Client: The target is a methylated-DNA-[protein]-cysteine S-methyltransferase DNA binding domain-containing protein, with this sequence: MAGYLISFPIPYFSNILKFVVYHESYIGEPTLTAPFTPSEIWYLLSRIPEGSVVTYGQLANMAGAPGYARVVGNILKQLPAGTDLPWHRVINGKGQISFPEGSSRYHLQILRLEQEGVVISSGKINLKNHQWHGE

The starting design is a 75-residue minibinder: QFNVDFTGLSASQKNRKSISMLDNLLREYRDRKKAAREELGADSPEGKAEVARLNAEMRRLFAELAVKILEKLQQ

This is the structural model for those sequences.
């Protein structure tokens, strides 16, 4: 079930857009020198459909800066606990979850992806079957 | 600058139109940054300066468009 998309009686998109626009402003201007802004990454993250995944490198490329996957990862780490943004849909370029095996984030990401119908085998996701192409 | 018109649209249609406008803006600037890197050099001072200029411009326009969308969604 796409929990974040159905959790409100008011429009979910409006709440996501408010977060994207104002969260960066609320926590102050990022001091990181990056080829894109956190708002760009958070918006692109919000666009990943249920049952699909993208890689960190793919998000960087969609933001216009191929080769900046590590910066994307750093931006995603800034998401607050309890966020509605679907961070669980982002995996590494090998099709694997980046969190350490045994960590709570690792298990939560598997759980959420499996609830969305994503098949995970031996810690890997078949990108051919689940990768979103940005359209 | 942005004309956001939701006349006659359902809530889901307003969301889809909003997403399309935001996606188009991001795609335009992604393509312009790619072109700047190819034409000026990704590691050159000129290429980096143009990408930074495009980022600042896109950040401003994205915020302006998003605020306008949010204002119109309240109506």
């Amino acid at each position: 079930m796409a929990g974040y998309l159905i959790s409100f009686p008011i429009p979910y998109f409006s709440n996501i857009l408010k977060f994207v626009v104002y969260h960066e402003s609320y926590i102050g201007e990022p001091t990181l020198t990056a080829p894109f802004t956190p708002s760009e990454i958070w918006y692109l993250l919000s666009r990943i459909p249920e049952g699909s995944v993208v890689t960190y490198g793919q998000l960087a490329n969609m933001a216009g800066a191929p080769g900046y996957a590590r910066v994307v990862g750093n931006i995603l780490k800034q998401l607050p606990a309890g966020t509605d943004l679907p961070w669980h849909r982002v995996i590494n370029g090998k099709g694997q979850i980046s969190f350490p095996e045994g960590s709570s984030r690792y298990h939560l990401q598997i759980l959420r992806l499996e609830q969305e119908g994503v098949v995970i085998s031996s810690g890997k996701i078949n990108l051919k079957n689940h990768q979103w192409h940005g359209e | 600058q942005f004309n956001v018109d939701f006349t006659g649209l359902s809530a889901s249609q307003k969301n889809r139109k909003s997403i399309s406008m935001l996606d188009n803006l991001l795609r335009e600037y992604r393509d312009r940054k790619k072109a700047a890197r190819e034409e000026l050099g990704a590691d050159s001072p000129e290429g980096k300066a143009e990408v930074a200029r495009l980022n600042a411009e896109m950040r401003r326009l994205f915020a302006e468009l998003a605020v306008k969308i949010l204002e119109k969604l309240q109506q």

What does the site look like?

Consultant: Every structure and outcome here is computed, not measured. The target offers helical surfaces carrying F13, L17, V20, E40, Y43 and R47, beside loops around P35 and G64. Binder helix 1 runs from target F13 past Y43 to G64, while helix 2 reaches from target P35 to L17. Each round is compared with the running best, initially your starting design.

Client: Should D23R/R59Y/L73F be considered a gain-of-binding variant?

Consultant: No, predicted binding falls sharply, and no reliable pose emerges. Originally, binder D23 pairs with target R47, binder R59 with target E24, and binder L73 touches target F13. Removing those salt bridges and setting arginine against arginine could explain the loss.

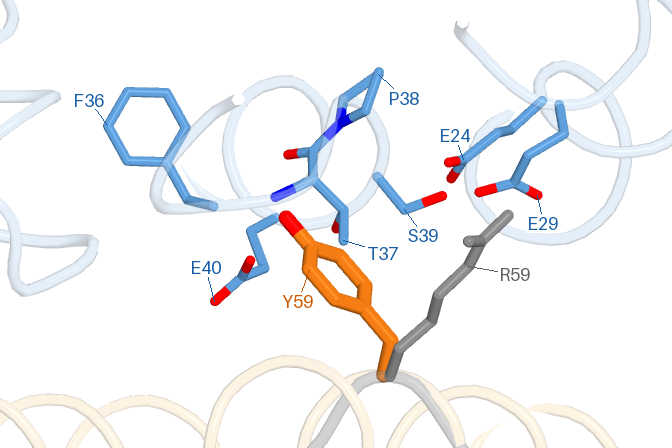
R59Y overlaid on the earlier pose near target E24 and T37, with the old side chain gray, the new orange and target residues blue. In every panel, a dashed line is a polar contact in that particular model; the discussion ignores those that don't recur across predictions.

Client: Is D23L/L26R/K33H tolerated without loss of affinity?

Consultant: No, much of the predicted affinity goes, and the binder's placement is uncertain. Leucine cannot reproduce binder D23's polar bonds to target Y43 and R47. L26R brings charge against that tyrosine, and K33H probably sacrifices a salt bridge to target E40.

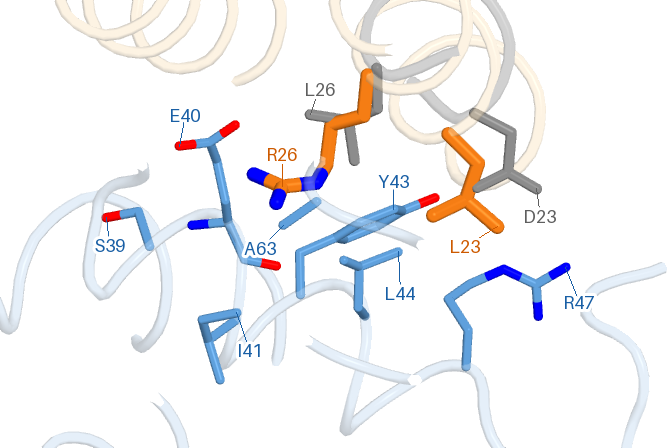
L26R and D23L overlaid on the earlier pose near target Y43, L44 and R47.

Client: How would binding shift with L22Y/R37M/I69Q?

Consultant: It is predicted to weaken greatly, with no trustworthy pose. Binder L22 and I69 both rest against target L17, which may disfavor bulkier or more polar neighbors. Methionine also cannot replace the hydrogen bond from binder R37 to the target G64 backbone.

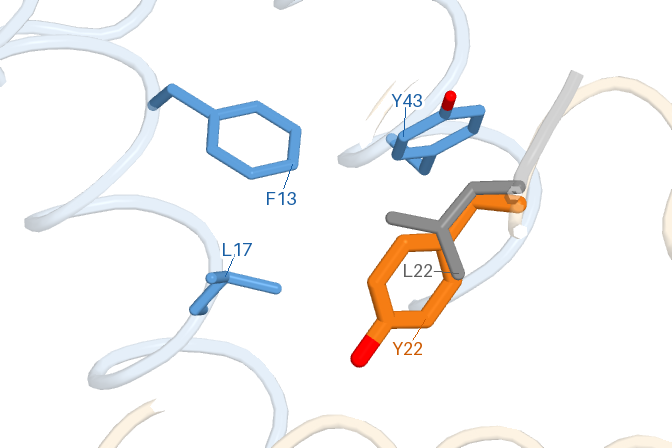
L22Y near target F13, L17 and Y43.

Client: Does R30I/K33H/N55L count as a gain in binding?

Consultant: No, it is a large predicted loss, without a settled pose. Binder R30 lies against target G64, while binder K33 and N55 hydrogen-bond to the target backbone at A63 and P35, respectively. These loops may be poorly served by shorter or nonpolar replacements.

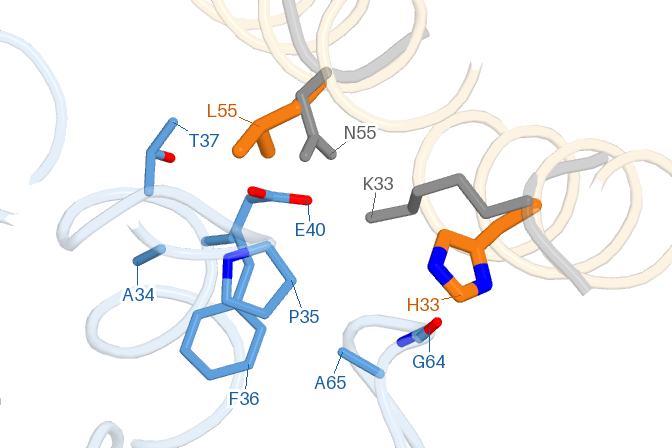
K33H and N55L overlaid on the earlier pose near target P35, E40 and G64.

Client: Can the binder take D23M/F62Y/L70Y without losing affinity?

Consultant: No, modelled affinity drops steeply, and the new contacts are uncertain. The salt bridge to target R47 again loses its acid. Binder F62 normally meets target V20 and Y43, and binder L70 meets target L17, where tyrosines might bury unsatisfied hydroxyls.

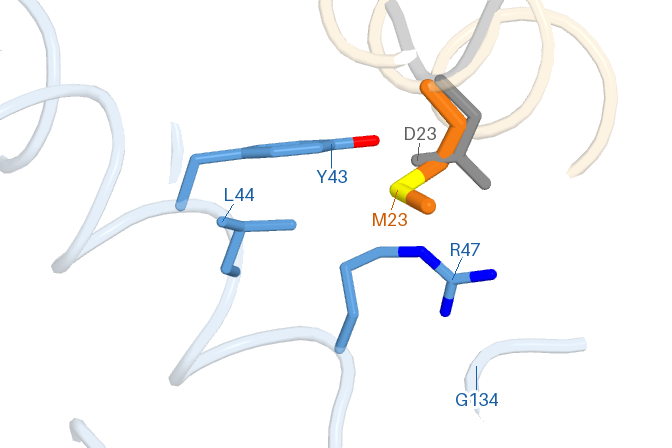
D23M overlaid on the earlier pose near target Y43, L44 and R47.

Client: What would L22A/N55I/L70F do to binding?

Consultant: It is expected to weaken severely, and no dependable pose appears. L22A trims a side chain lying against target L17 and Y43, N55I removes the amide bonding to target P35, and L70F adds bulk near target K18. Their effects cannot be separated.

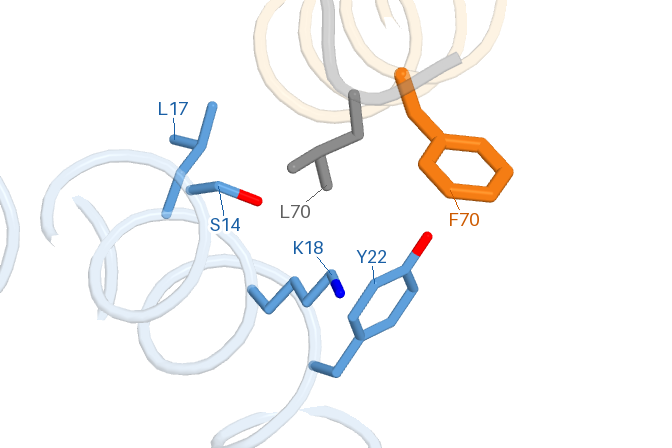
L70F overlaid on the earlier pose near target S14, L17 and K18.

Client: Is N15T alone a gain-of-binding variant?

Consultant: No, computed binding is far weaker. Binder N15, on helix 1, sits against target F13. Threonine branches close to the backbone and may fit this helix less well, but without a credible pose the contacts cannot explain so large an effect.

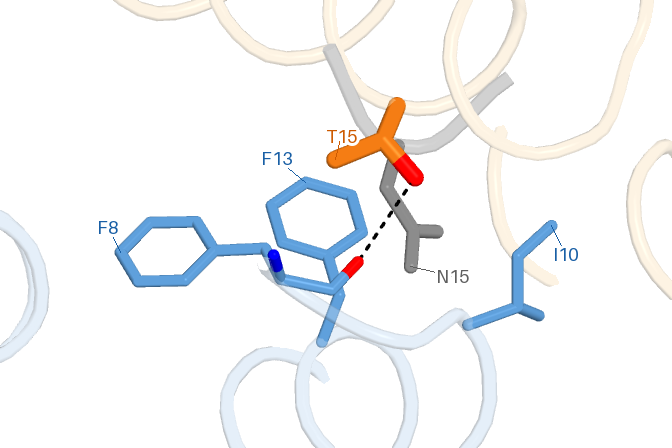
N15T near target F8, I10 and F13.

Client: Is L26K tolerated?

Consultant: No, predicted affinity falls heavily, and the pose is unresolved. Binder L26 lies against target Y43. Lysine probably puts a charge where the aromatic ring favors a nonpolar partner, which would also fit the loss with the L26R combination.

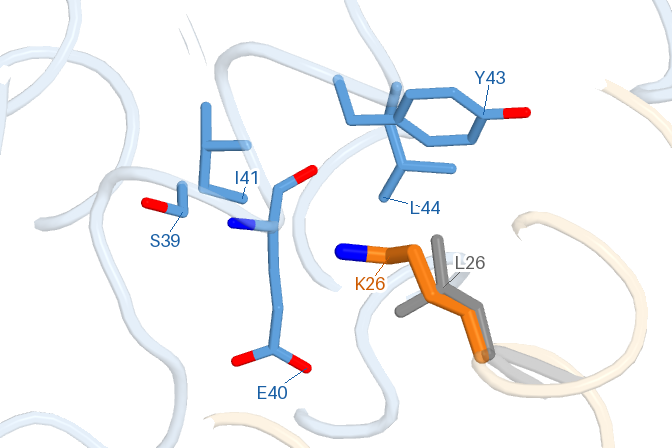
L26K overlaid on the earlier pose near target E40, Y43 and L44.

Client: How would binding shift if the binder took on M58R?

Consultant: It is predicted to strengthen greatly, and this becomes the running best. On binder helix 2, methionine merely rests against target E40. Arginine keeps that contact, adds a salt bridge to it and hydrogen-bonds to the target P35 backbone. Binder K33 gives up target E40 and bonds to the G64 backbone. Matching the acid from position 58 apparently outweighs some lost packing on target L17.

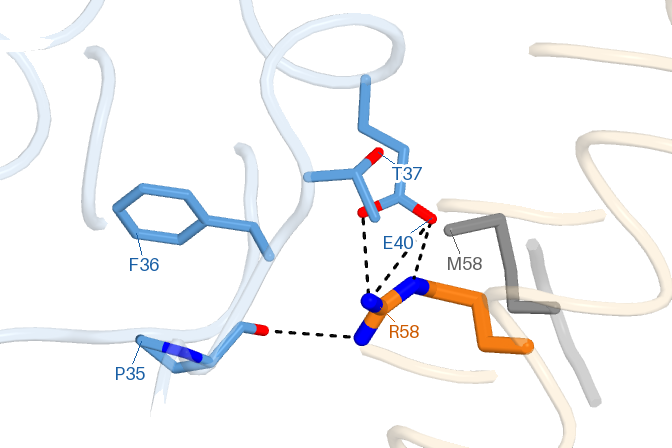
M58R near target P35, T37 and E40.

Client: With M58R carried forward, does S12W gain binding?

Consultant: No, it loses a great deal of predicted binding. Binder S12 only grazes target I10, whereas tryptophan meets target Y43 in a shifted pose. Binder F6 picks up target W42, L79 and P80, but binder N15 and S18 leave target F13. The large ring seems to favor a poorer arrangement.

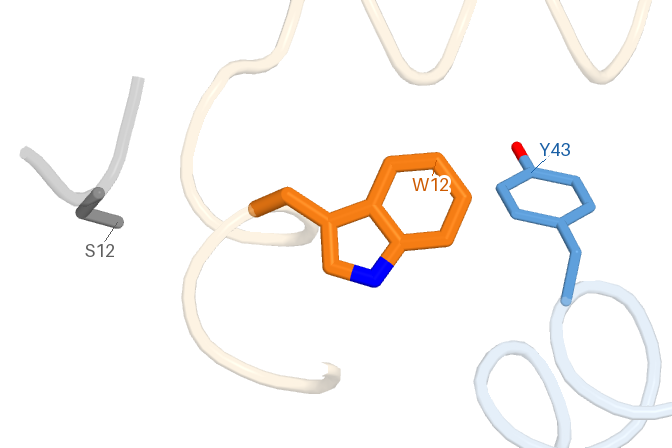
S12W near target Y43, with the old binder overlaid on the new pose.

Client: Does affinity survive S12V/D23L/F62D?

Consultant: No, the computed loss is large, with no clear pose. Besides changing peripheral position 12, this removes the binder's salt bridge to target R47. It also swaps the ring against target V20 and Y43 for an acid that nearby target E40 may repel.

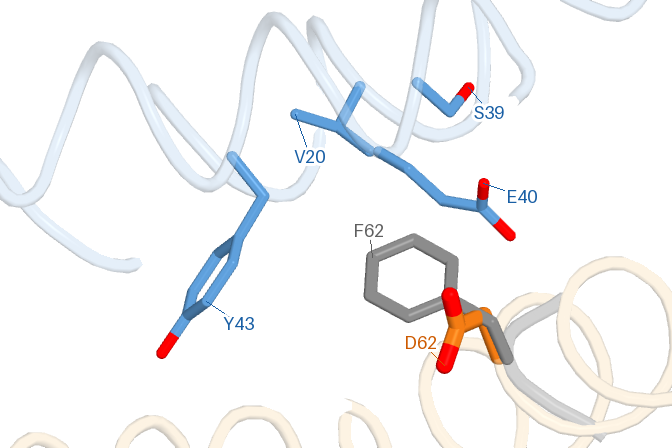
F62D overlaid on the earlier pose near target V20, E40 and Y43.

Client: Which way would N15W/R30Y/F62M move binding?

Consultant: Toward much weaker predicted binding, with placement in doubt. Binder N15 touches target I10 and F13, and binder R30 touches target M62 and G64. Large rings may crowd those spots, while F62M removes a ring from the middle of the interface.

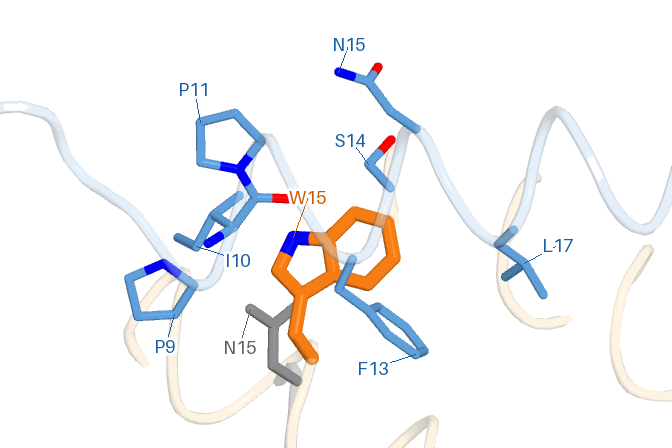
Binder N15W overlaid on the earlier pose near target I10, F13 and S14.

Client: Should A11S/N55H/A66V be considered a gain?

Consultant: No, predicted binding weakens. Binder S11 keeps the contact with target I10, binder H55 adds target F36 and a hydrogen bond to the P35 backbone, and binder V66 settles against target V21. Elsewhere, binder K33 and R59 lose bonds to the target backbone at G64 and T31, which may offset the additions.

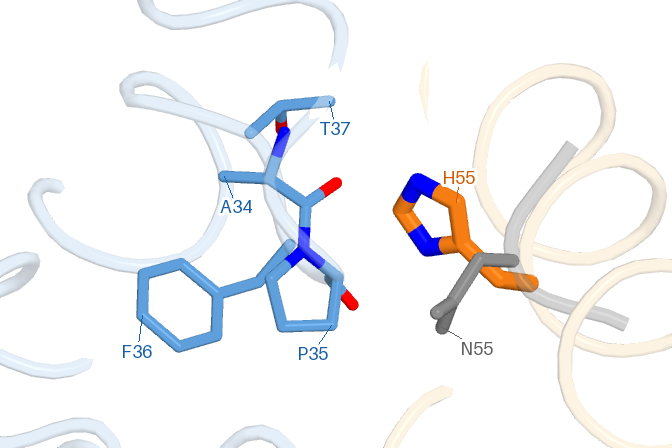
N55H near target A34, P35 and F36.

Client: Is I19A/K34E/N55Q tolerated without loss of affinity?

Consultant: Yes, predicted affinity even improves, making this the running best. Binder A19 keeps isoleucine's contact with target F13 and its backbone hydrogen bond to target Y43, but no longer touches target R47. Binder position 34 has no steady target contact before or after, and binder Q55 still rests on target P35. Binder R58 switches its hydrogen bond from the target backbone at P35 to A63. Alanine may relieve crowding, but no single substitution can take the credit.

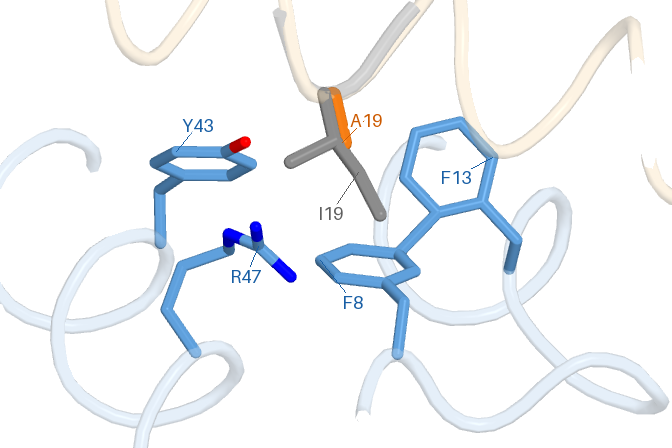
I19A near target F13, Y43 and R47.

Client: Keeping those substitutions, is N15W/Q55F/F62Y a gain-of-binding variant?

Consultant: No, expected binding drops sharply, and no convincing pose remains. Bulky rings replace the binder's amides beside target F13 and P35, and a hydroxyl joins the ring against target V20 and E40. Crowding is plausible, though its source is unclear.

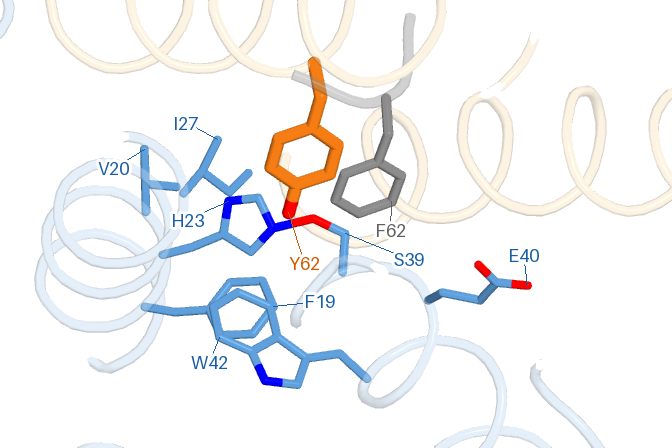
F62Y near target V20, S39 and E40.

Client: Is N15T tolerated in this background?

Consultant: No, predicted affinity declines, though less drastically than before. Threonine keeps target F13 and adds packing and a backbone hydrogen bond at target F8, while binder L70 trades target V21 for S14. These contacts don't readily explain the decline; threonine's poorer fit in helices could apply to both rounds.

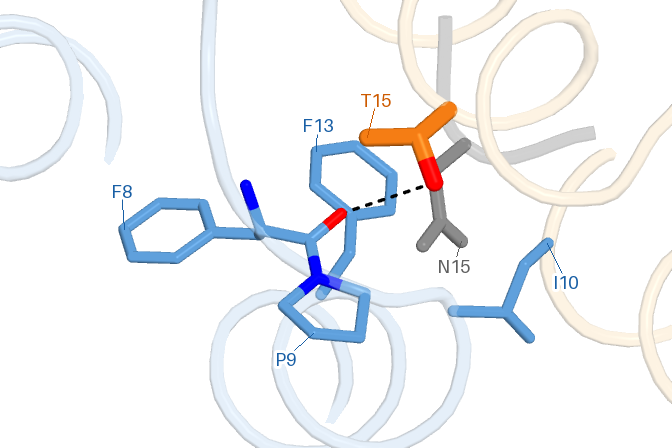
N15T near target F8, P9 and F13.

Client: How would binding respond to A19Q/Q55H/L70W?

Consultant: It is predicted to weaken greatly. Binder Q19 adds a hydrogen bond to target R47, and binder H55 bonds to the target backbone from A34 to F36. However, binder W70 loses leucine's contact with target L17, and binder K33 releases target G64. New hydrogen bonds may barely repay the cost of displacing water.

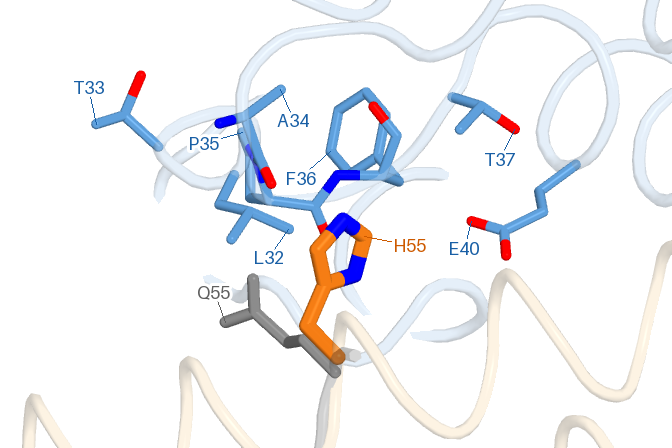
Q55H near target A34, P35 and F36.

Client: Does K33Y count as a gain in binding?

Consultant: No, the modelled loss is large. Binder K33 donates hydrogen bonds to the target backbone at P35 and G64, whereas tyrosine only leans on G64. A flexible chain ending in an amine seems better suited to bridging those loops.

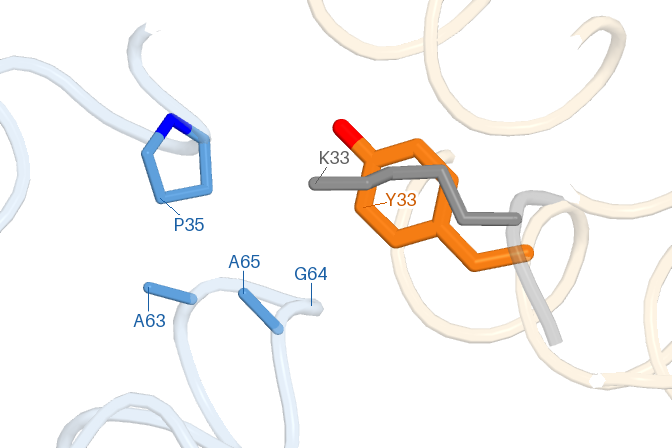
K33Y near target P35, A63 and G64.

Client: Is affinity preserved with N15T/A19Q/Q55H?

Consultant: No, predicted affinity is far lower. Binder T15 keeps target F13, binder Q19 bonds to target R47, and binder H55 bonds to the target P35 backbone. Yet binder K33 loses its bond to target G64, as in every round with histidine at 55. Histidine may disturb that loop contact, although it is never tested alone.

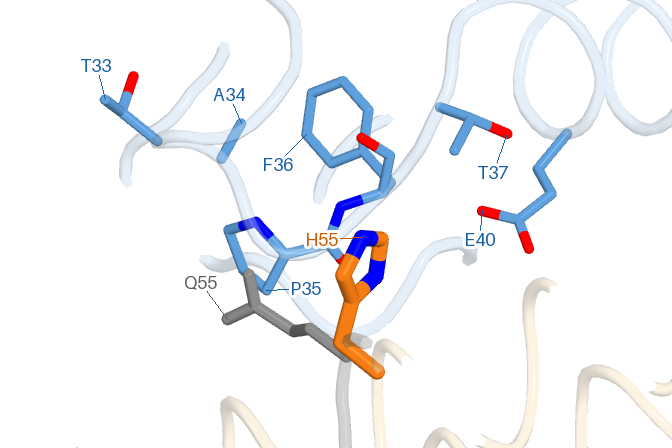
Q55H near target P35, F36 and T37.

Client: Which design comes out best overall?

Consultant: The one carrying I19A/K34E/N55Q/M58R, which has a confidently modelled interface and far better predicted binding than the start: QFNVDFTGLSASQKNRKSASMLDNLLREYRDRKEAAREELGADSPEGKAEVARLQAERRRLFAELAVKILEKLQQ

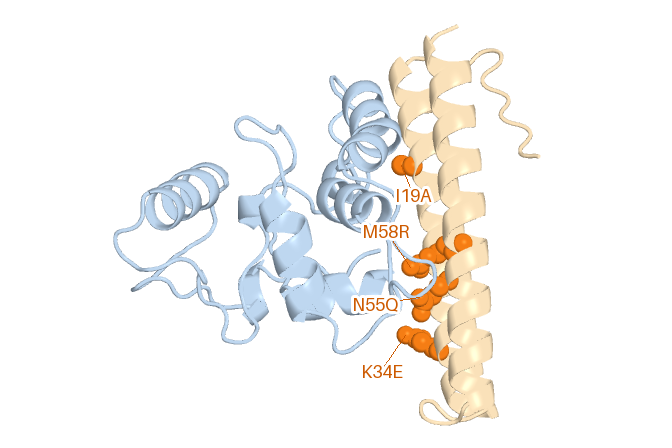
The whole final complex, with the target pale blue, the binder pale orange and side chains that differ from the start as orange spheres.

Client: What does this target want from a binder?

Consultant: The predictions favor long, positively charged hydrogen-bond donors facing its acid and loops. The clearest cases are binder R58, pairing with target E40, and binder K33, bridging the target backbone at P35 and G64.

On the target's helices they favor nonpolar side chains: binder L22, L26 and F62 around target Y43, and binder I69 and L70 against target L17. Binder D23 supplies an acid for target R47. Of these, only position 26 is tested alone, so the others are less certain. Asparagine is preferred to threonine at binder position 15, and a small A19, E34 and Q55 are favored as a set.

They argue against positive charge at binder position 26, tryptophan at 12, tyrosine at 33, and combinations that remove D23 or replace F62. Extra contacts alone are a poor guide, since several variants gain them while giving up existing ones and are predicted to bind less well.